Mutating a nanobody against a halobacterial Knr4/Smi1-like protein

The starting design is a 123-residue nanobody (VHH) that sits against a helical stretch and neighbouring loops of its target, a Knr4/Smi1-like domain-containing protein from Halobacteria. Every structure and outcome here reflects how a computer model sees the interface, and none comes from an experiment.

Target sequence: MTATDSSIGEQAVAHLVEHGYGPRSEIRGCTDEELDSLEEQFDLELPAAYRSCMRHIRADTNGFFRGSEFTYPAPKYQRQFAEDSLDEWEHLDFSFDHSDFVFRGLQGSAFWFFDTEAGADPPVYRYMEDEEPELVSDTFSEWLFDEIRKRGTNAGDE

Starting nanobody: QVQLQESGGGLVQAGGSLRLSCAASGQLLSSYNMGWFRQAPGKEREFVALIRWSGGNTYYADSVQGRFTISRDNAETTVYLQMNSLKPEDTAVYYCAAVVGLSIFYDNEDDYWGQGTQVTVSS

Computed backbone of the complex, before any changes:
Amino acid sequence: MTATDSSIGEQAVAHLVEHGYGPRSEIRGCTDEELDSLEEQFDLELPAAYRSCMRHIRADTNGFFRGSEFTYPAPKYQRQFAEDSLDEWEHLDFSFDHSDFVFRGLQGSAFWFFDTEAGADPPVYRYMEDEEPELVSDTFSEWLFDEIRKRGTNAGDE
Amino acid sequence: QVQLQESGGGLVQAGGSLRLSCAASGQLLSSYNMGWFRQAPGKEREFVALIRWSGGNTYYADSVQGRFTISRDNAETTVYLQMNSLKPEDTAVYYCAAVVGLSIFYDNEDDYWGQGTQVTVSS
């Protein structure tokens, strides 16, 4: 039983509407089948916060995260792409664990991930070329809500 | 300055094979991942295959895995898509693209696209 996360998903929707990605009737996300396919592909269980939020976020969510490698189906490819980038960078001190899920990339230069076994709303780390992984948020939900605010059409919130 | 030109499309029977070519600038190949995308009538453009600019690693959509192979010849600045075991569902306009990272899932101003080549697979 995962922690109830319907309120986290509803909070994501509220943030999307507040920041210009609405109306709510146009917000569509991943199906359970799509999210289950990620779990099957990577042999892991997605954290409740991630699953709840991504039920409301997809590539066609009114341009949210346009120009970034975050929305489904990008996560199907990010783990392998990130590992290939680590090999090219010749940085030998870091490798992903089986339980790590790479949920975002930035054009081959940075990758965001969390440990799927670190709780229902796990800390977010970022890896960049020639740098140690950096903790960038204490939880996935906080990371996501901050990204929605930063990318919104309301310049006053930035 | 940067140009992508596809060739090799045509009509083929189901079960057949076809090879698409994409002529690209040499500097583009060394700076960009090269990919193939397709769009069938009335459908959204979809990812088919990508080859990484360094290392040559390849990535494929589930629908073509095991049937299609992307490759390149940097000496000739050409990217290929070998399509085997073709199905009527593979009928589409095929586009060559040069993309940064995995920008293939969204509109990116830095990406370059060819004009497309028609592939029609008859039953």

Numbering runs sequentially along each chain, without an antibody scheme. The binder's CDR2 faces the target helix that carries Q80, F81, D84, S85 and E88. Binder R52 lies against target F81 and D84, hydrogen-bonds to S85 and forms a salt bridge with E88. Binder S54 also bonds to target E88, and binder Y59 to target D84. From the framework, F47 rests on target Y77 and D62 pairs with target K76.

In CDR3, the backbones of L102 and S103 hydrogen-bond to target E69, F105 covers target P73 and A74, and Y106 lies along target G67 and S68. All mutations are in the binder. Each variant is built on and compared with the template, meaning the best design up to that point.

1. G101I with S103L ranks far worse. In the template, G101 sits just within reach of target E69, F81, Q107 and G108, and the S103 backbone bonds to E69. The variant cannot be placed on the target with any confidence. A branched isoleucine may not fit where glycine does, or leucine may disturb the loop beside E69, but the pair does not tell us which.

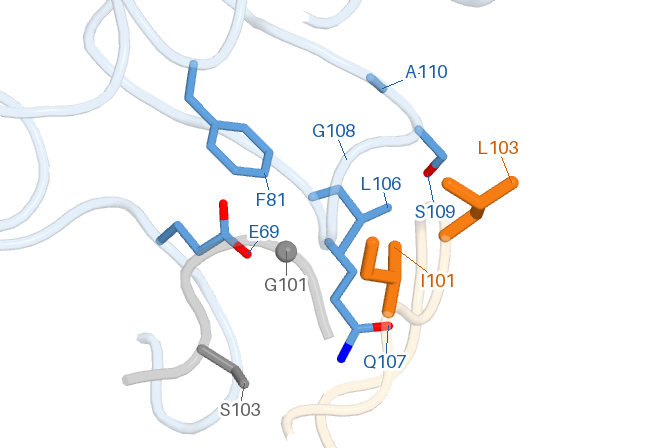
G101I and S103L laid onto the earlier design's pose near target E69, F81, Q107 and G108, with old side chains gray, new ones orange and target residues blue. Dashes in these pictures mark polar contacts in a single prediction; the text follows the consensus of the predictions, so the two can differ.

2. G55Q with Y106K leaves the ranking about where it was. Glutamine reaches target E88, which the glycine only grazes. Lysine keeps the tyrosine's contact with target G67 but loses S68. Either both changes matter little or their effects cancel, and the template stays.

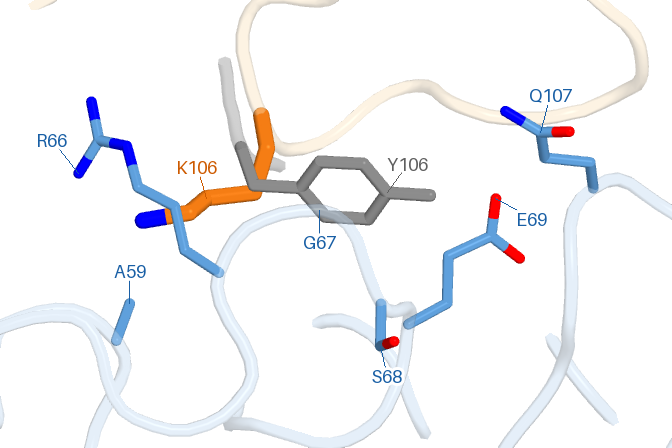
Y106K beside the target loop of R66, G67, S68 and E69.

3. With R52I, the modelled interface deteriorates sharply. Arginine lays its long side chain across target F81 and D84 and offers its charged tip to S85 and E88. Isoleucine is shorter and cannot make those polar interactions, which probably explains why no reliable binding pose emerges.

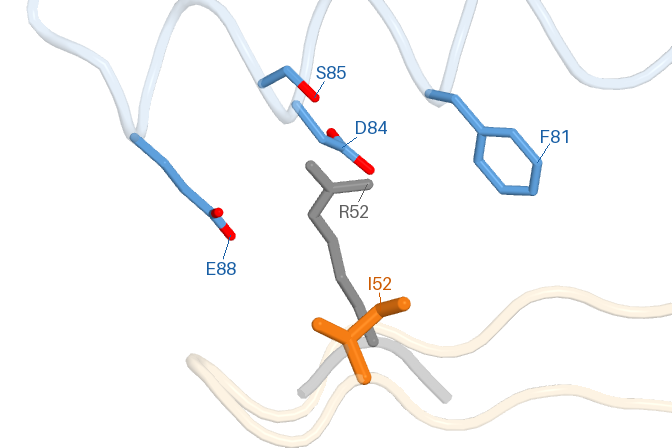
R52I with target F81, D84, S85 and E88.

4. L102F ranks worse. Leucine nestles among target E69, Y77, Q78 and F81, with its backbone bonded to E69. Phenylalanine keeps only F81, although binder I104 picks up target P73 and A74. Both side chains are hydrophobic, so shape is the likely problem: the larger, flat ring seems to seat the loop less well.

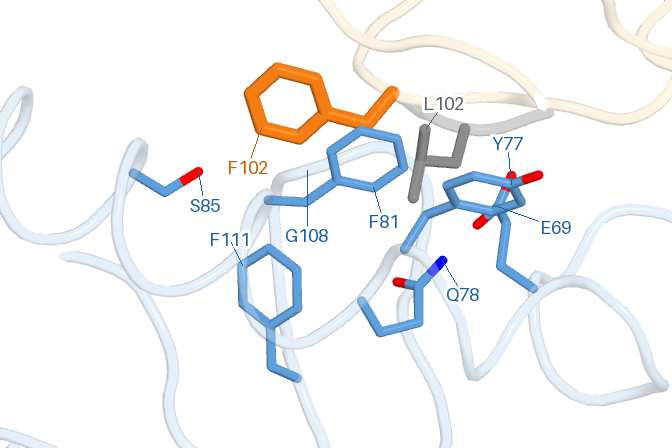
L102F among target E69, Y77, Q78 and F81.

5. Y106G improves the modelled interface and becomes the template. The tyrosine's contacts with target G67 and S68 disappear, and glycine makes no lasting ones of its own. Elsewhere, binder S103 gains a hydrogen bond to target E69, L102 reaches target G108 and Y59 settles against target D84. Binder R52 draws back from target F81 and D84, and V100 from target Q107. A plausible reading is that glycine's flexibility lets CDR3 sit more comfortably, which is worth more than the ring's own contacts.

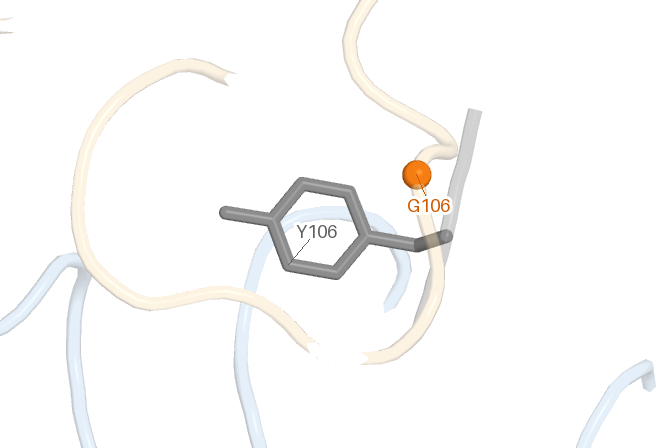
Y106G with the old binder laid onto the new pose, where no target residue is close enough to be drawn.

6. S54K with D107Y makes no real difference. Lysine leans on target E88 and tyrosine on target R66, both of which the old residues only brush. Binder R52 and V100 recover the contacts they lost in the previous variant, while the gains at Y59, L102 and S103 go. This looks like an even trade, and neither mutation is kept.

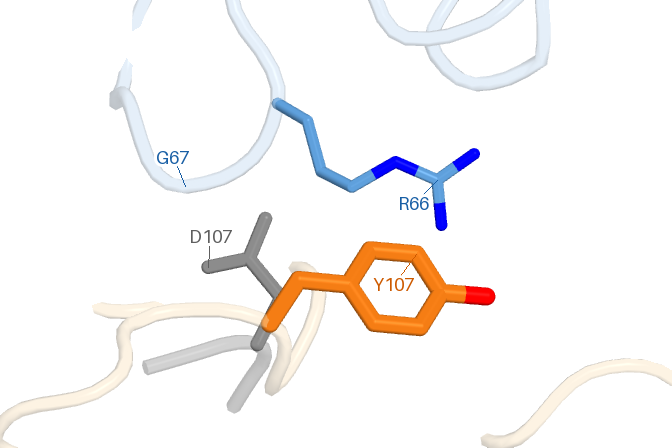
D107Y next to target R66 and G67.

7. Y59F together with N108H ranks far worse. Phenylalanine still meets target Q80 and F81 and adds Y77, but without the hydroxyl it cannot hydrogen-bond to D84. Histidine gains a bond to target Q107, while binder S103 and I104 lose theirs to target E69. The missing hydroxyl is a natural suspect, but histidine could also be pulling CDR3 out of place, so the blame stays shared.

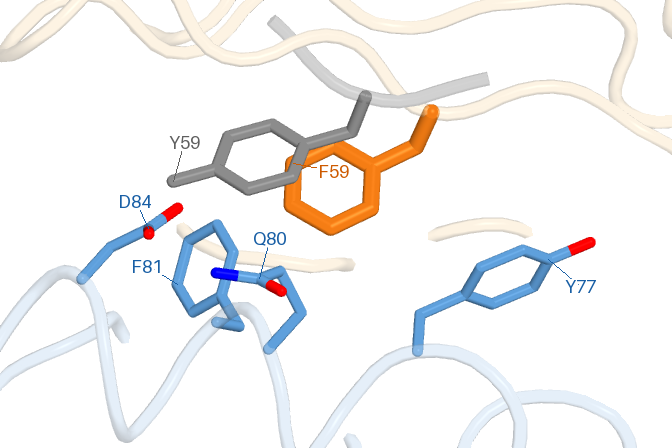
Y59F with target Y77, Q80, F81 and D84.

8. V100K with D107Y ranks level with the template, which stays. Lysine makes fuller contact with target Q107 than valine does, and tyrosine again finds target R66. Binder R52 regains target F81 and D84, and L102 trades target G108 for Y77. However, binder S103 loses its bond to target E69 and I104 leaves target F81. The larger side chains appear to redistribute contacts without a net benefit.

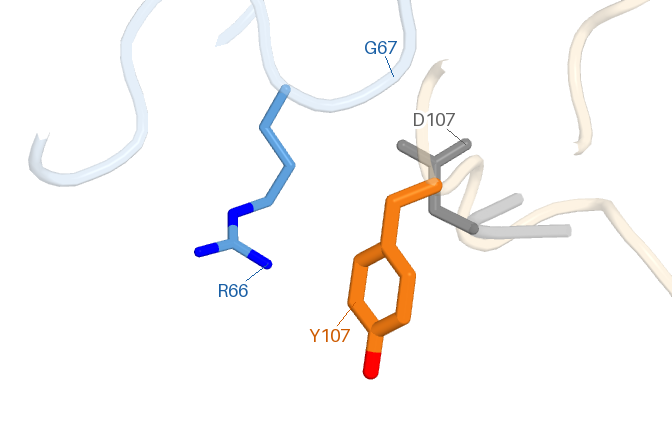
D107Y in this variant, with target R66 and G67.

9. L102P with I104V brings a steep deterioration. In the current template, L102 touches target F81 and G108 and makes a backbone-to-backbone hydrogen bond with target Q107. Binder I104 spans target P73, A74, Y77 and F81, with its backbone bonded to E69. Proline keeps only F81, and valine only P73 and A74. Binder S103 and F105 also lose their hold on target E69. Proline has no backbone NH and restricts the loop's shape, while valine has less reach, so either or both could be responsible.

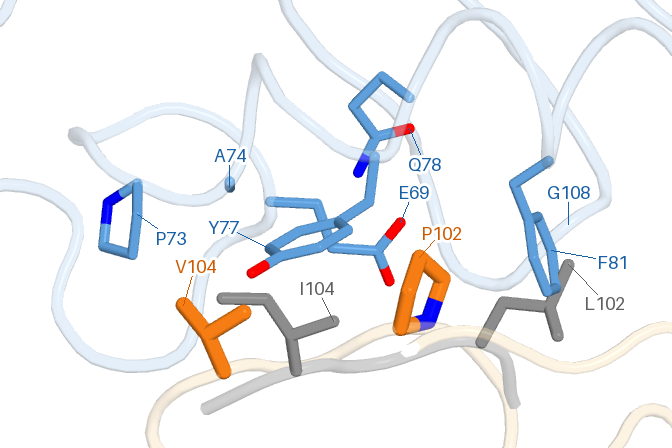
L102P and I104V against target E69, P73, A74, Y77 and F81.

10. G55R with D110N ranks better, and both mutations go into the template. Where glycine makes no consistent contact, arginine lies against target E88 and hydrogen-bonds to the backbone of D87. Binder R52 regains target D84, though N57 loses its bond to that residue. Position 110 stays off the interface before and after. A long, positive side chain suits the acidic patch of target D87, E88 and E90, making R55 the more obvious explanation. Still, D110N removes a negative charge and could help indirectly.

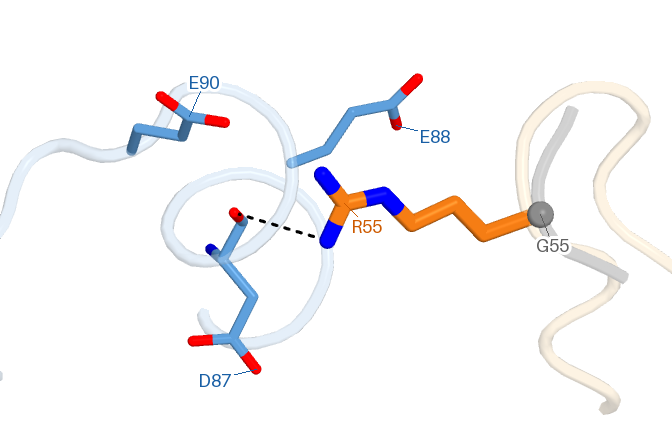
G55R beside target D87, E88 and E90.

11. S54K alone leaves the ranking essentially unchanged and is not kept. Serine already hydrogen-bonds to target E88, and lysine replaces that with a bond to the E88 backbone plus some packing. Binder R55 gains a salt bridge with target D87, L50 meets target F81, and binder E44 no longer sits near the like-charged target D60. Binder D107 loses target R66. On paper this looks favorable, so the contacts do not explain the flat result.

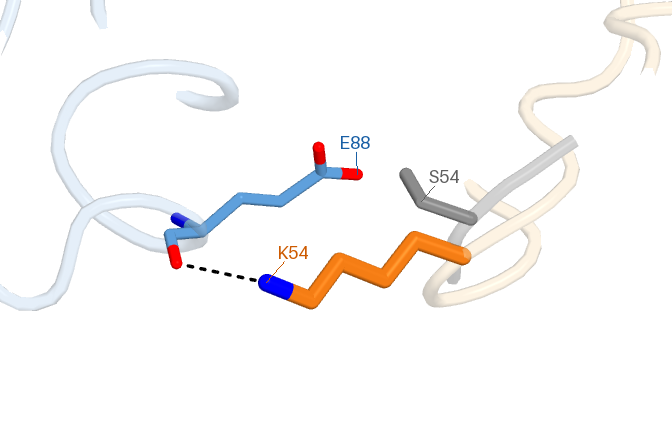
S54K with target E88.

12. With R52H, the design ranks far worse. Arginine's hydrogen bond to target S85 and salt bridge with E88 vanish, and histidine has no persistent contact with the target. Binder S54 also loses its bond to E88, and N57 regaining its bond to target D84 does not make up for it. Histidine is polar, but it is short and mostly uncharged at neutral pH. Taken with R52I, this suggests the position needs arginine's reach and charge.

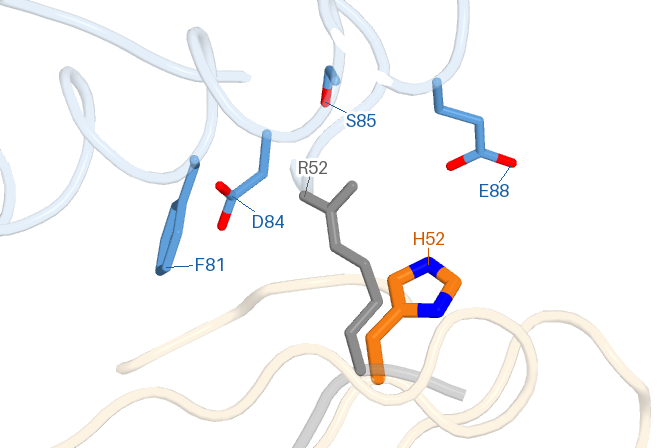
R52H facing target F81, D84, S85 and E88.

13. S54K paired with V99L improves the modelled interface, giving a new template. Lysine again lies against target E88 and bonds to its backbone, and the changes elsewhere repeat those of variant 11. Neither valine nor leucine at 99 holds a contact with the target. Since S54K alone is neutral on the same template, V99L makes the difference, at least in the presence of K54. The contacts do not show how, though leucine might support the base of CDR3.

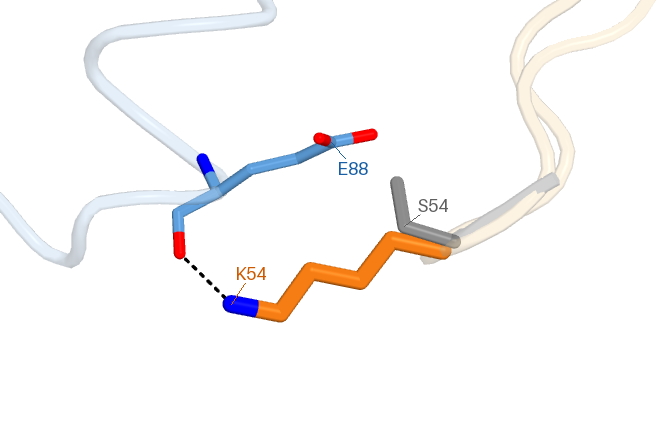
S54K in this variant, next to target E88.

14. R55G with D107Y makes the modelled interface deteriorate badly. In the template, R55 forms salt bridges with target D87 and E90, whereas glycine only skims E88. Binder D107 hydrogen-bonds to the backbone of target G67, and tyrosine loses that bond. Binder R52 and K54 also give up some of their contact with target E88, and L102 some with target Q107. D107Y is tolerated in earlier pairs, which points toward the arginine, although it costs a hydrogen bond here and cannot be cleared.

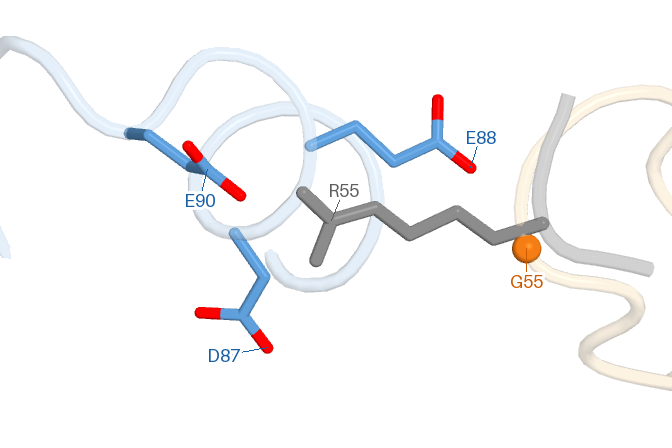
R55G with target D87, E88 and E90.

15. K54S with R55G, which restores both starting residues, ranks far worse. Serine still bonds to target E88, but the salt bridges to D87 and E90 go. Binder L50 leaves target F81, and L102 loses its backbone bond to target Q107. A few gains, including a bond from binder N57 to target D84, do not compensate. Serine and lysine rank alike in variant 11, and R55G is common to this drop and the previous one, so losing R55 is the likeliest cause.

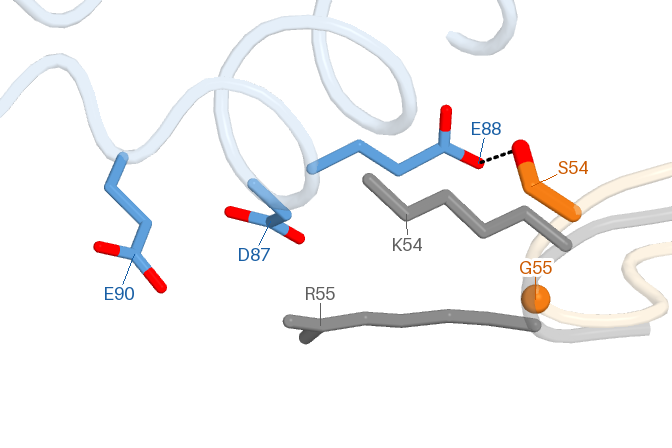
K54S and R55G near target D87, E88 and E90.

16. L50I ranks about the same, and the template is retained. Leucine touches target F81, while isoleucine, which branches closer to the backbone, does not. Binder L102 also loses some packing against target Q107. These contacts seem to contribute little.

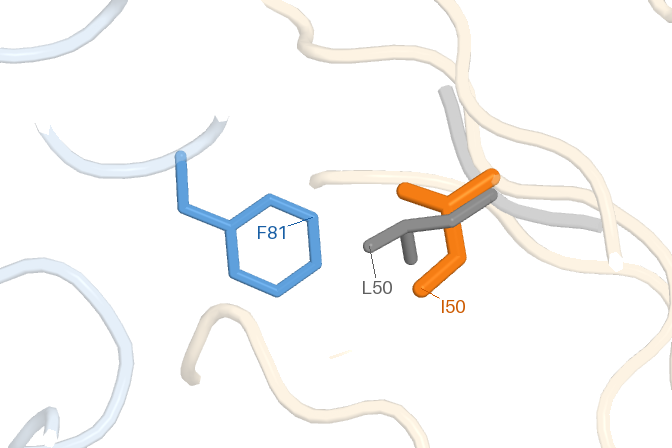
L50I beside target F81.

The best design overall is variant 13, carrying S54K, G55R, V99L, Y106G and D110N. It ranks far better than the start, and its interface is predicted with confidence.

Final nanobody: QVQLQESGGGLVQAGGSLRLSCAASGQLLSSYNMGWFRQAPGKEREFVALIRWKRGNTYYADSVQGRFTISRDNAETTVYLQMNSLKPEDTAVYYCAALVGLSIFGDNENDYWGQGTQVTVSS

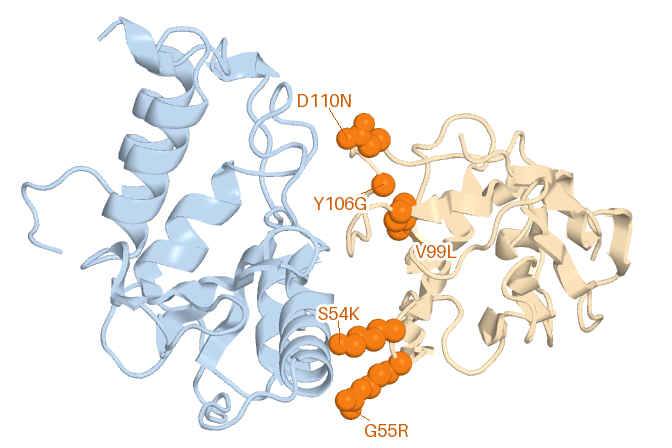
The whole final complex, with the target pale blue, the binder pale orange and the side chains that differ from the start as orange spheres.

So what does this target want? The predictions favor long, positive side chains at the acidic end of its helix. Binder R52, reaching target S85 and E88, is the clearest case, and R55, bridging to target D87 and E90, is well supported. Position 54 accepts serine or lysine. Tyrosine is the safer choice at 59, where its ring meets target F81 and its hydroxyl can bond to D84. Framework F47 and D62 face target Y77 and K76 in both the starting and final designs, but are untested.

In CDR3, the predictions favor the aliphatic L102 and I104 against target F81 and its neighbours, with F105 over target P73 and A74 and hydrogen bonds to target E69 and Q107. Glycine at 106 and, alongside K54, leucine at 99 help without any lasting target contact, probably by shaping the loop.

The changes to avoid are isoleucine or histidine at 52, phenylalanine at 102 and, most likely, a return to glycine at 55. The pairs G101I with S103L, Y59F with N108H, and L102P with I104V are also strongly disfavored, though their individual effects remain unresolved.